The binder covers a mostly helical surface of a ferritin-like domain-containing protein from Pseudomonadota, where acidic side chains lie near an exposed tryptophan. The binder is a nanobody, with three binding loops (CDR1, CDR2 and CDR3) on a supporting framework. All structures and outcomes here come from computer prediction, not from laboratory measurement.

Target: MPESMLRRVLRYRSHYFLAKGIHANTVAAEFLEHSNEELLHVDWLAARIVQLGGEPDFSPQGVIERGQSVFGTAQNLYEMIKENLIEERVAIDHYKELLLFIGDDDPTSSALIQNILQTEEEHADELASLLWGLPEQHN

Starting nanobody: QVQLQESGGGLVQPGGSLRLSCAASGFTFSSYAMRWYRQAPGEEREFVAFISRRGIRTNYADSVKGRFTISRDNGKNTLYLQMNSLKPEDTAVYFCVAGRYDEPQSWGQGTQVTVSS

Modelled complex:
């Protein structure tokens, strides 16, 4: 779980610098803000896991994409936004499943996950809006 | 059935102001992010502004930043766009759009804004 969140942090950070390099400053600022918020959520979740007597998993093997770029197929601004939206959708589904798993047994953890989920849905809405404003970049 | 009705368009002089409204019905308005798009004749649709479900997050196209303000009143199921310092290049049909990341967008019919020099 924290490993997948750290992957999103790094993806947003990488896309931030690439978007700046092509003068897409408004989109770059959104990527950086999302990256910082993802990192904050990692810290919240890790702290809660430790508080419950667990050990957060910060496996560095998230860099398994050595045979793939951080972007995968993303060669332009449109594809960067699309890739991040896909990752946000996966994250949203994961948090919904986690909330169902927690149920009523741990209201403090449920509240934490609900706050994270709300932010992720706002990220996804924002990315979808940016994507709809850009033409598909194919010929 | 999602229904979006724009109003408040018209003819205005350069440097003038207009306030667009979009009345929403047929869905839970507060559960949808809202946007304004515009389209000039012969041009592609252009993003103008975004506002999140609760109104906490906003985003603007660079061409309108500092001049336009998007807002919403979830109690009245209404989206707004305050347009100040209007320029001839702002002339377009303005569309209200409702969306969620997990659903197709729903569009209004649009309202014409004309900035005449």
């Amino acid at each position: 779980m924290p490993e997948s969140m750290l992957r999103r942090v790094l993806r947003y950070r990488s896309h931030y610098f690439l978007a700046k390099g092509i003068h897409a400053n408004t989109v770059a600022a959104e990527f950086l803000e999302h990256s910082n918020e993802e990192l904050l959520h990692v810290d919240w979740l890790a702290a809660r896991i430790v508080q419950l007597g667990g050990e957060p998993d910060f496996s560095p093997q998230g860099v398994i994409e050595r045979g793939q770029s951080v972007f995968g197929t993303a060669q332009n601004l449109y594809e960067m936004i699309k890739e991040n939206l896909i990752e946000e959708r996966v994250a949203i589904d994961h948090y919904k499943e986690l909330l169902l798993f927690i149920g009523d047994d741990d209201p403090t953890s449920s509240a934490l996950i609900q706050n994270i989920l709300q932010t992720e849905e706002e990220h996804a809405d924002e990315l979808a809006s940016l994507l709809w404003g850009l033409p598909e970049q194919h010929n | 059935q999602v229904q979006l009705q724009e109003s408040g368009g018209g003819l205005v002089q350069p440097g003038g102001s207009l306030r667009l409204s979009c009345a929403a019905s047929g869905f839970t308005f507060s559960s949808y992010a809202m946007r304004w798009y515009r389209q000039a004749p012969g041009e592609e649709r252009e993003f103008v502004a975004f506002i999140s479900r609760r109104g906490i997050r906003t985003n603007y196209a660079d061409s309108v930043k500092g001049r336009f303000t998007i807002s919403r009143d979830n109690g009245k199921n209404t989206l707004y766009l305050q347009m100040n310092s209007l320029k001839p290049e702002d002339t377009a049909v303005y569309f209200c759009v409702a969306g969620r990341y997990d659903e197709p967008q729903s569009w209004g019919q649009g309202t014409q804004v004309t900035v005449s020099s």

Numbering runs sequentially along each chain, rather than by an antibody convention. Each round makes substitutions in the reference, the best nanobody so far.

## Round 1: Phe50Tyr and Tyr101Gly

Problem: Phe50 in CDR2 rests against target Asp125, Glu126 and Ser129. Tyr101 in CDR3 contacts target Arg89, Ile92, Glu121, Ala124 and Asp125, and its backbone hydrogen-bonds to Arg89 and Asp125. What follows from Phe50Tyr with Tyr101Gly?

Solution: The pair scores far below the reference, with no reliable binding arrangement. Glycine removes a broad contact surface and tyrosine adds a hydroxyl that needs room, so either could be responsible.

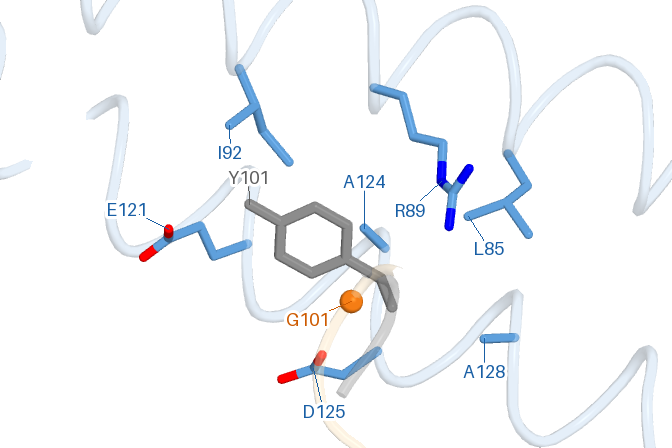
Tyr101Gly laid onto the reference pose near target Arg89, Ile92 and Asp125, with the old side chain gray, the new residue orange and target residues blue. In every panel, a dashed line is a polar contact in that particular model; the description keeps to bonds found in a majority of the models.

## Round 2: Gln105Asn

Problem: Gln105 in CDR3 lies against target Trp132. What does the shorter amide of Gln105Asn do?

Solution: The prediction is essentially unchanged, and the reference stays. Asn105 still reaches Trp132, suggesting that this contact tolerates a shorter side chain.

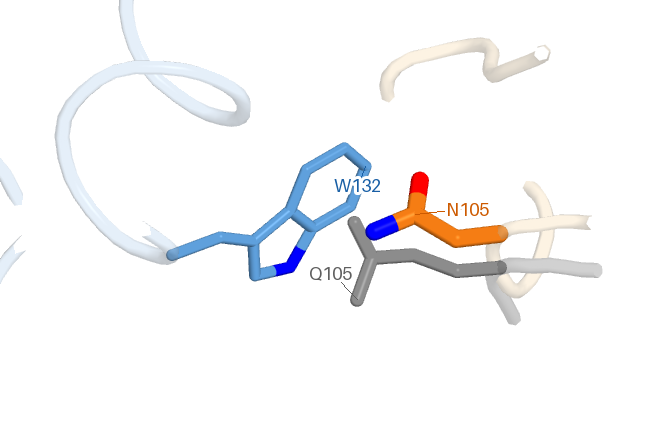
Gln105Asn beside target Trp132.

## Round 3: Tyr101Arg

Problem: The binder's Tyr101 touches target Arg89 and Ile92 as well as the acidic Glu121 and Asp125. How does Tyr101Arg, with its positive charge, fare?

Solution: It underperforms badly in silico, and the model cannot place it with confidence. Despite the nearby acids, this site probably suits a flat ring better than a flexible, charged chain, which Arg89 may also repel.

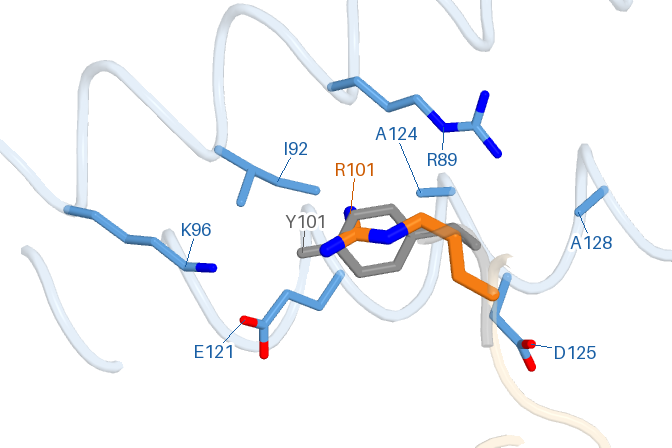
Tyr101Arg near target Arg89, Ile92, Glu121 and Asp125.

## Round 4: Gln105Tyr

Problem: The binder's Gln105 touches only target Trp132. What happens when Gln105Tyr puts an aromatic ring there?

Solution: The variant scores level with the reference and is not kept. Tyr105 retains the Trp132 contact and hydrogen-bonds to the backbone of target Ser129. That bond may merely replace one with water.

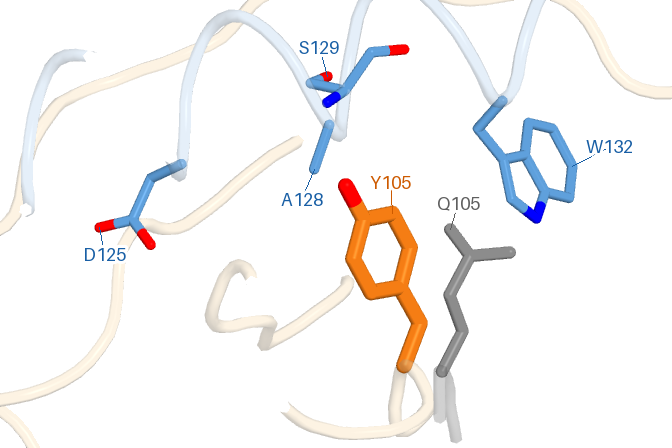
Gln105Tyr near target Ser129 and Trp132.

## Round 5: Gln105Phe

Problem: Gln105Phe offers the same partner, target Trp132, a ring without a hydroxyl. How does it compare with glutamine?

Solution: It is predicted to bind more tightly and becomes the reference. Phe105 lies across target Ala128, Ser129 and Trp132, and the binder's Arg45 now meets Trp132 too. The wider contact may help, though it need not be the whole explanation, and tyrosine shows that a ring alone is not enough.

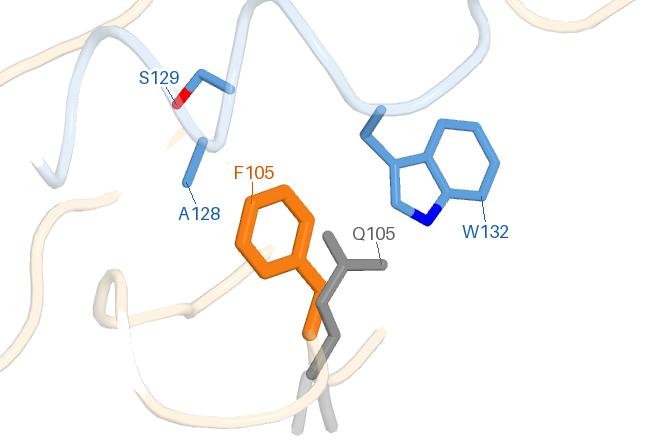
Gln105Phe beside target Ala128, Ser129 and Trp132.

## Round 6: Arg57Asn

Problem: Arg57 in CDR2 forms salt bridges, pairings of opposite charges, with target Glu33, Glu37, Glu122 and Glu126. What is the effect of the short, neutral Arg57Asn?

Solution: The predicted effect is strongly negative. Asn57 only grazes Glu122 and Glu126. Elsewhere, the binder's Lys65 gains a hydrogen bond to target Thr26, while its Asn59 loses one to target Glu30. The acidic cluster appears to need arginine's reach and charge.

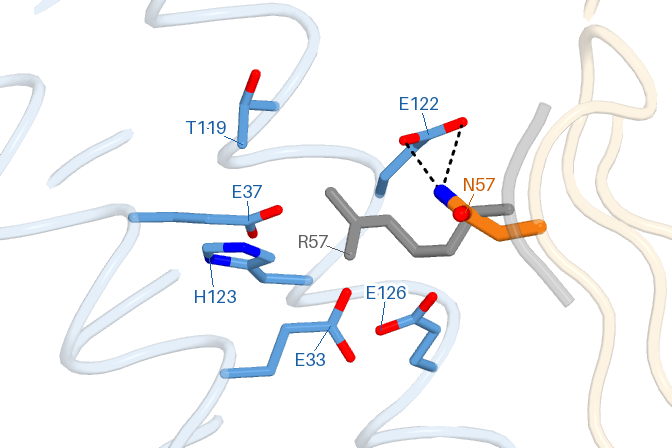
Arg57Asn among target Glu33, Glu37, Glu122 and Glu126.

## Round 7: Phe105Glu

Problem: The binder's Phe105 covers target Ala128, Ser129 and Trp132. What happens when Phe105Glu trades the ring for an acid?

Solution: The predicted effect is neutral, so Phe105 stays. Glu105 touches only Trp132. The binder's Arg45 and Trp107 lose contact with that tryptophan, but its Arg35 gains contact, and its Tyr101 hydrogen-bonds to target Glu121. These shifts may offset each other; position 105 does not seem to require a ring.

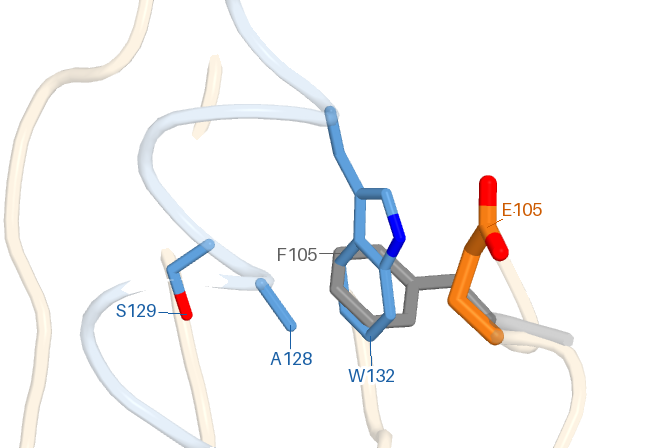
Phe105Glu near target Ala128, Ser129 and Trp132.

## Round 8: Glu103Gln and Phe105Glu

Problem: Glu103 in CDR3 has no persistent target contact, while Phe105 meets target Ala128, Ser129 and Trp132. How does Glu103Gln combine with Phe105Glu?

Solution: This variant scores below the reference. Gln103 also lacks a lasting partner, and Glu105 touches and hydrogen-bonds to Trp132. The binder's Arg35 loses its bond to the target Asp125 backbone, and its Arg45 leaves Trp132. Since Phe105Glu alone is neutral, Glu103Gln or the combination is the likely cause, though the contacts do not show how.

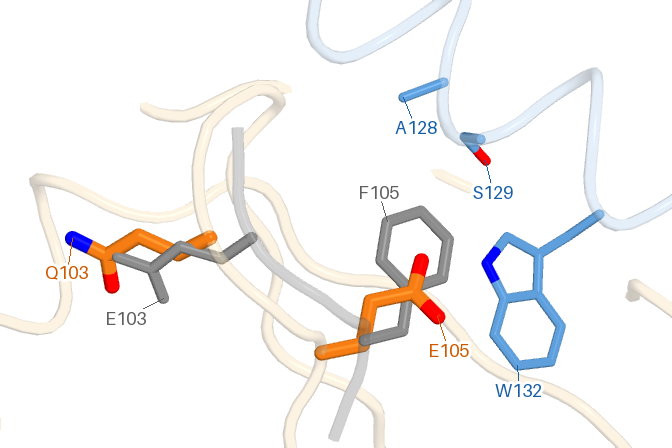
Phe105Glu and Glu103Gln, with target Ala128, Ser129 and Trp132.

## Round 9: Arg57Leu

Problem: The binder's Arg57 pairs with target Glu33, Glu37, Glu122 and Glu126. How does the nonpolar Arg57Leu fare among them?

Solution: It is predicted to bind much more weakly, and no dependable pose emerges. Leucine, like asparagine, is shorter and uncharged, and it probably leaves these glutamates without a partner.

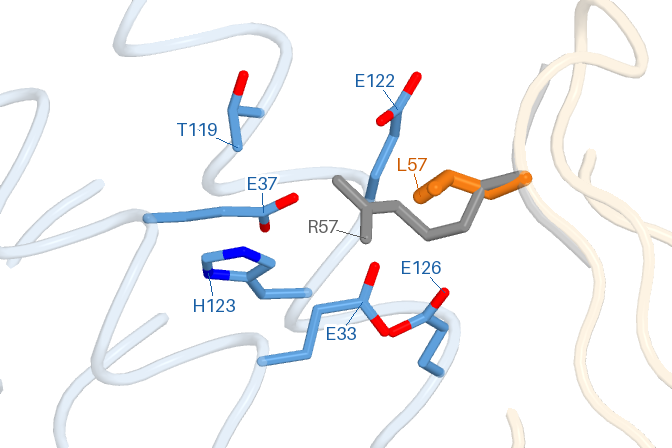
Arg57Leu laid onto the reference pose near target Glu33, Glu37, Glu122 and Glu126.

## Round 10: Ser52Lys

Problem: Ser52 in CDR2 sits against target Glu122. What does Ser52Lys achieve by placing a positive charge there?

Solution: It underperforms in silico. Lys52 does form a salt bridge with Glu122, but the binder's Arg57 loses its own, and its Arg53 loses one with target Glu121. The long lysine seems to compete with neighbours already serving these acids.

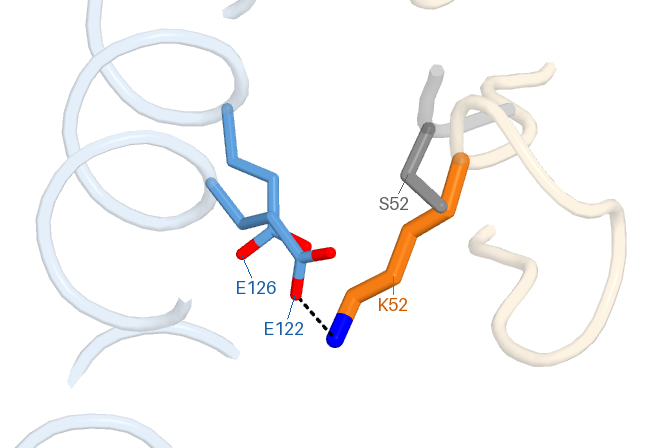
Ser52Lys near target Glu122 and Glu126.

## Round 11: Arg100Tyr

Problem: Arg100 in CDR3 only brushes target Asp125. What comes of Arg100Tyr?

Solution: The predicted effect is large and negative, and the nanobody's placement becomes uncertain. So faint a contact does not explain this. Arginine may support the loop's shape or complement the acidic surface from a distance.

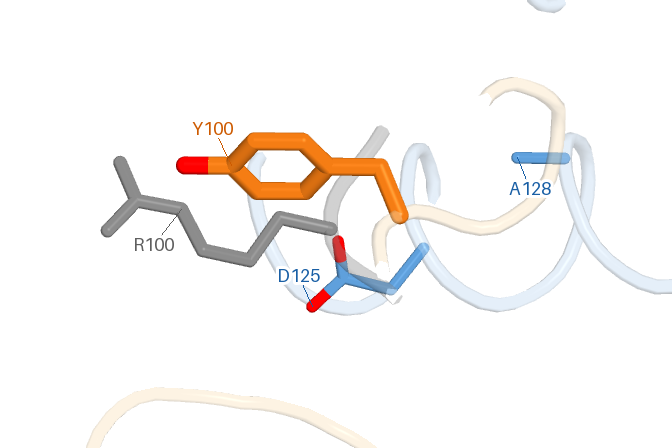
Arg100Tyr laid onto the reference pose near target Asp125 and Ala128.

## Round 12: Gly99His

Problem: Gly99 in CDR3 makes only marginal contact with target Asp125. What happens when Gly99His gives it a side chain?

Solution: The design falls far below the reference in silico, without a trustworthy pose. Histidine may not fit, or the loop may need backbone angles that glycine adopts easily; the contacts cannot settle which.

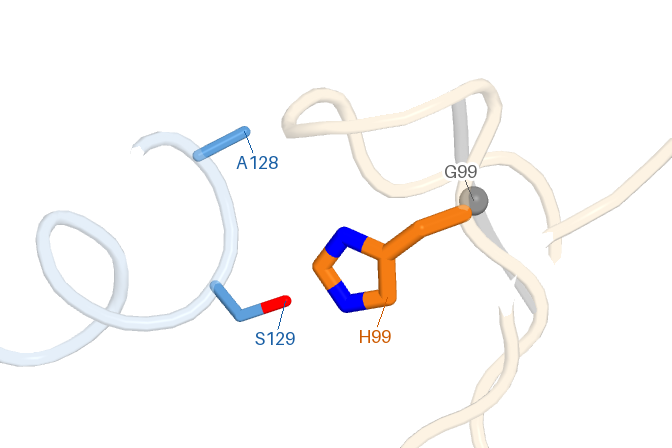
Gly99His laid onto the reference pose near target Ala128 and Ser129.

## Round 13: Arg54Lys and Tyr101Gln

Problem: Arg54 in CDR2 hydrogen-bonds to target Gln118, and the binder's Tyr101 spans target Arg89, Ile92, Glu121, Ala124 and Asp125. How do Arg54Lys and Tyr101Gln fare together?

Solution: Predicted binding is far weaker, and the model settles on no convincing complex. Losing the ring is a plausible cause, consistent with round 3, but the two substitutions cannot be separated.

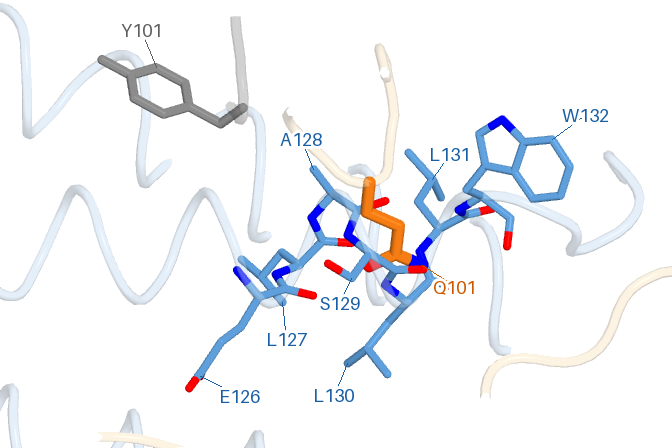
Tyr101Gln laid onto the reference pose, with target residues Glu126 through Trp132.

## Round 14: Phe50Tyr and Arg100Ala

Problem: The binder's Phe50 leans on target Asp125 and Glu126, and its Arg100 grazes Asp125. What results from Phe50Tyr with Arg100Ala?

Solution: The pair underperforms by a wide margin in silico, and its position on the target is unresolved. Round 11 makes the loss of Arg100 a suspect, but the added hydroxyl could also contribute.

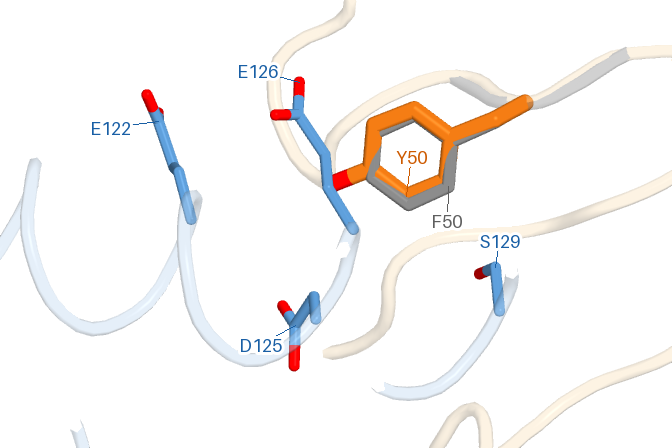
Phe50Tyr laid onto the reference pose near target Glu122, Asp125, Glu126 and Ser129.

## Round 15: Arg35Asn and Arg53Phe

Problem: Arg35 in CDR1 hydrogen-bonds to target Ser129 and the Asp125 backbone. Arg53 in CDR2 forms salt bridges with target Glu121 and Asp125. What do Arg35Asn and Arg53Phe do by removing both charges?

Solution: The pair outperforms the reference in silico and replaces it. Asn35 keeps a hydrogen bond to Ser129, and Phe53 lies against target Gln118, Glu121 and Glu122. The binder's Ser52 and Arg54 backbone gain hydrogen bonds to Glu122. A ring resting on the carbon stems of polar side chains may improve the fit, but neither substitution can be credited alone.

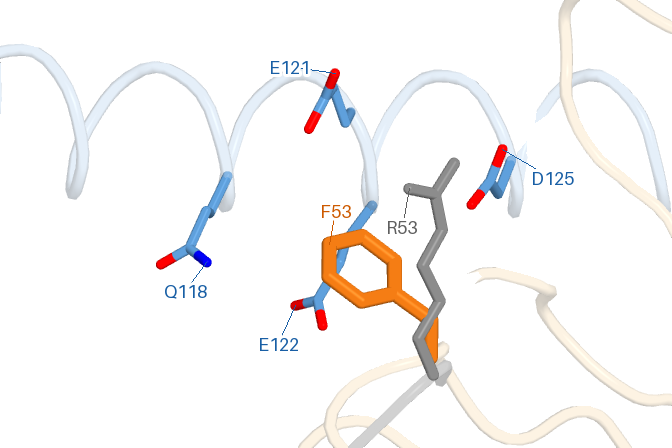
Arg53Phe near target Gln118, Glu121, Glu122 and Asp125.

## Round 16: Asn59Thr

Problem: Asn59 in CDR2 makes glancing contact with target Thr26 and Glu30. What changes with the branched side chain of Asn59Thr?

Solution: The predicted effect is positive, and the substitution is kept. Thr59 rests on Glu30 and hydrogen-bonds to target Glu126. In the framework, Phe47 now meets target Leu130, and the Tyr60 backbone bonds to target Thr26. Threonine's methyl and hydroxyl probably let it pack and bond at once, seating this edge more closely.

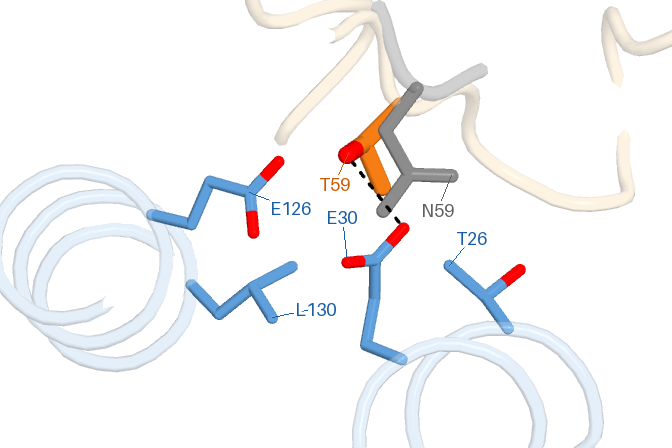
Asn59Thr near target Thr26, Glu30, Glu126 and Leu130.

## What this target wants

The best design carries Arg35Asn, Arg53Phe, Asn59Thr and Gln105Phe. It scores far above the starting nanobody, although its modelled interface is only moderately certain.

Final nanobody: QVQLQESGGGLVQPGGSLRLSCAASGFTFSSYAMNWYRQAPGEEREFVAFISFRGIRTTYADSVKGRFTISRDNGKNTLYLQMNSLKPEDTAVYFCVAGRYDEPFSWGQGTQVTVSS

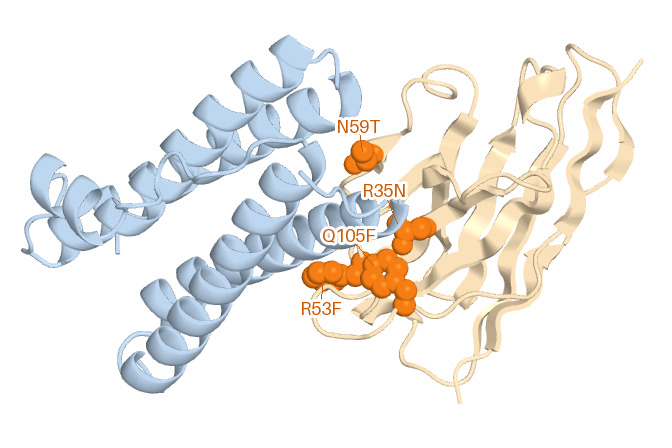
The final complex, with the target pale blue, the binder pale orange and side chains that differ from the start as orange spheres.

The predictions favor a long, positive side chain at binder position 57, facing target Glu33, Glu37 and Glu126, and tyrosine at 101, against target Arg89, Ile92 and Asp125. They also favor keeping Gly99 and Arg100, despite their faint contacts. Binder Phe50 and Arg54 remain in the interface, but neither is tested alone.

Around target Glu122, the favored arrangement is a small serine at binder position 52 and phenylalanine at 53, the latter tested only with Asn35. Threonine suits position 59, between target Glu30 and Glu126. Target Trp132 is met by binder Tyr37, Arg45, Val97, Phe105 and Trp107. Phenylalanine is preferred to the starting glutamine at 105, though glutamate does about as well as the ring.

The predictions argue against shorter, neutral residues at 57, replacing Tyr101, enlarging Gly99, and combining Glu103Gln with Phe105Glu. They also discourage adding positive charge simply because the target is acidic, as lysine at 52 and arginine at 101 illustrate.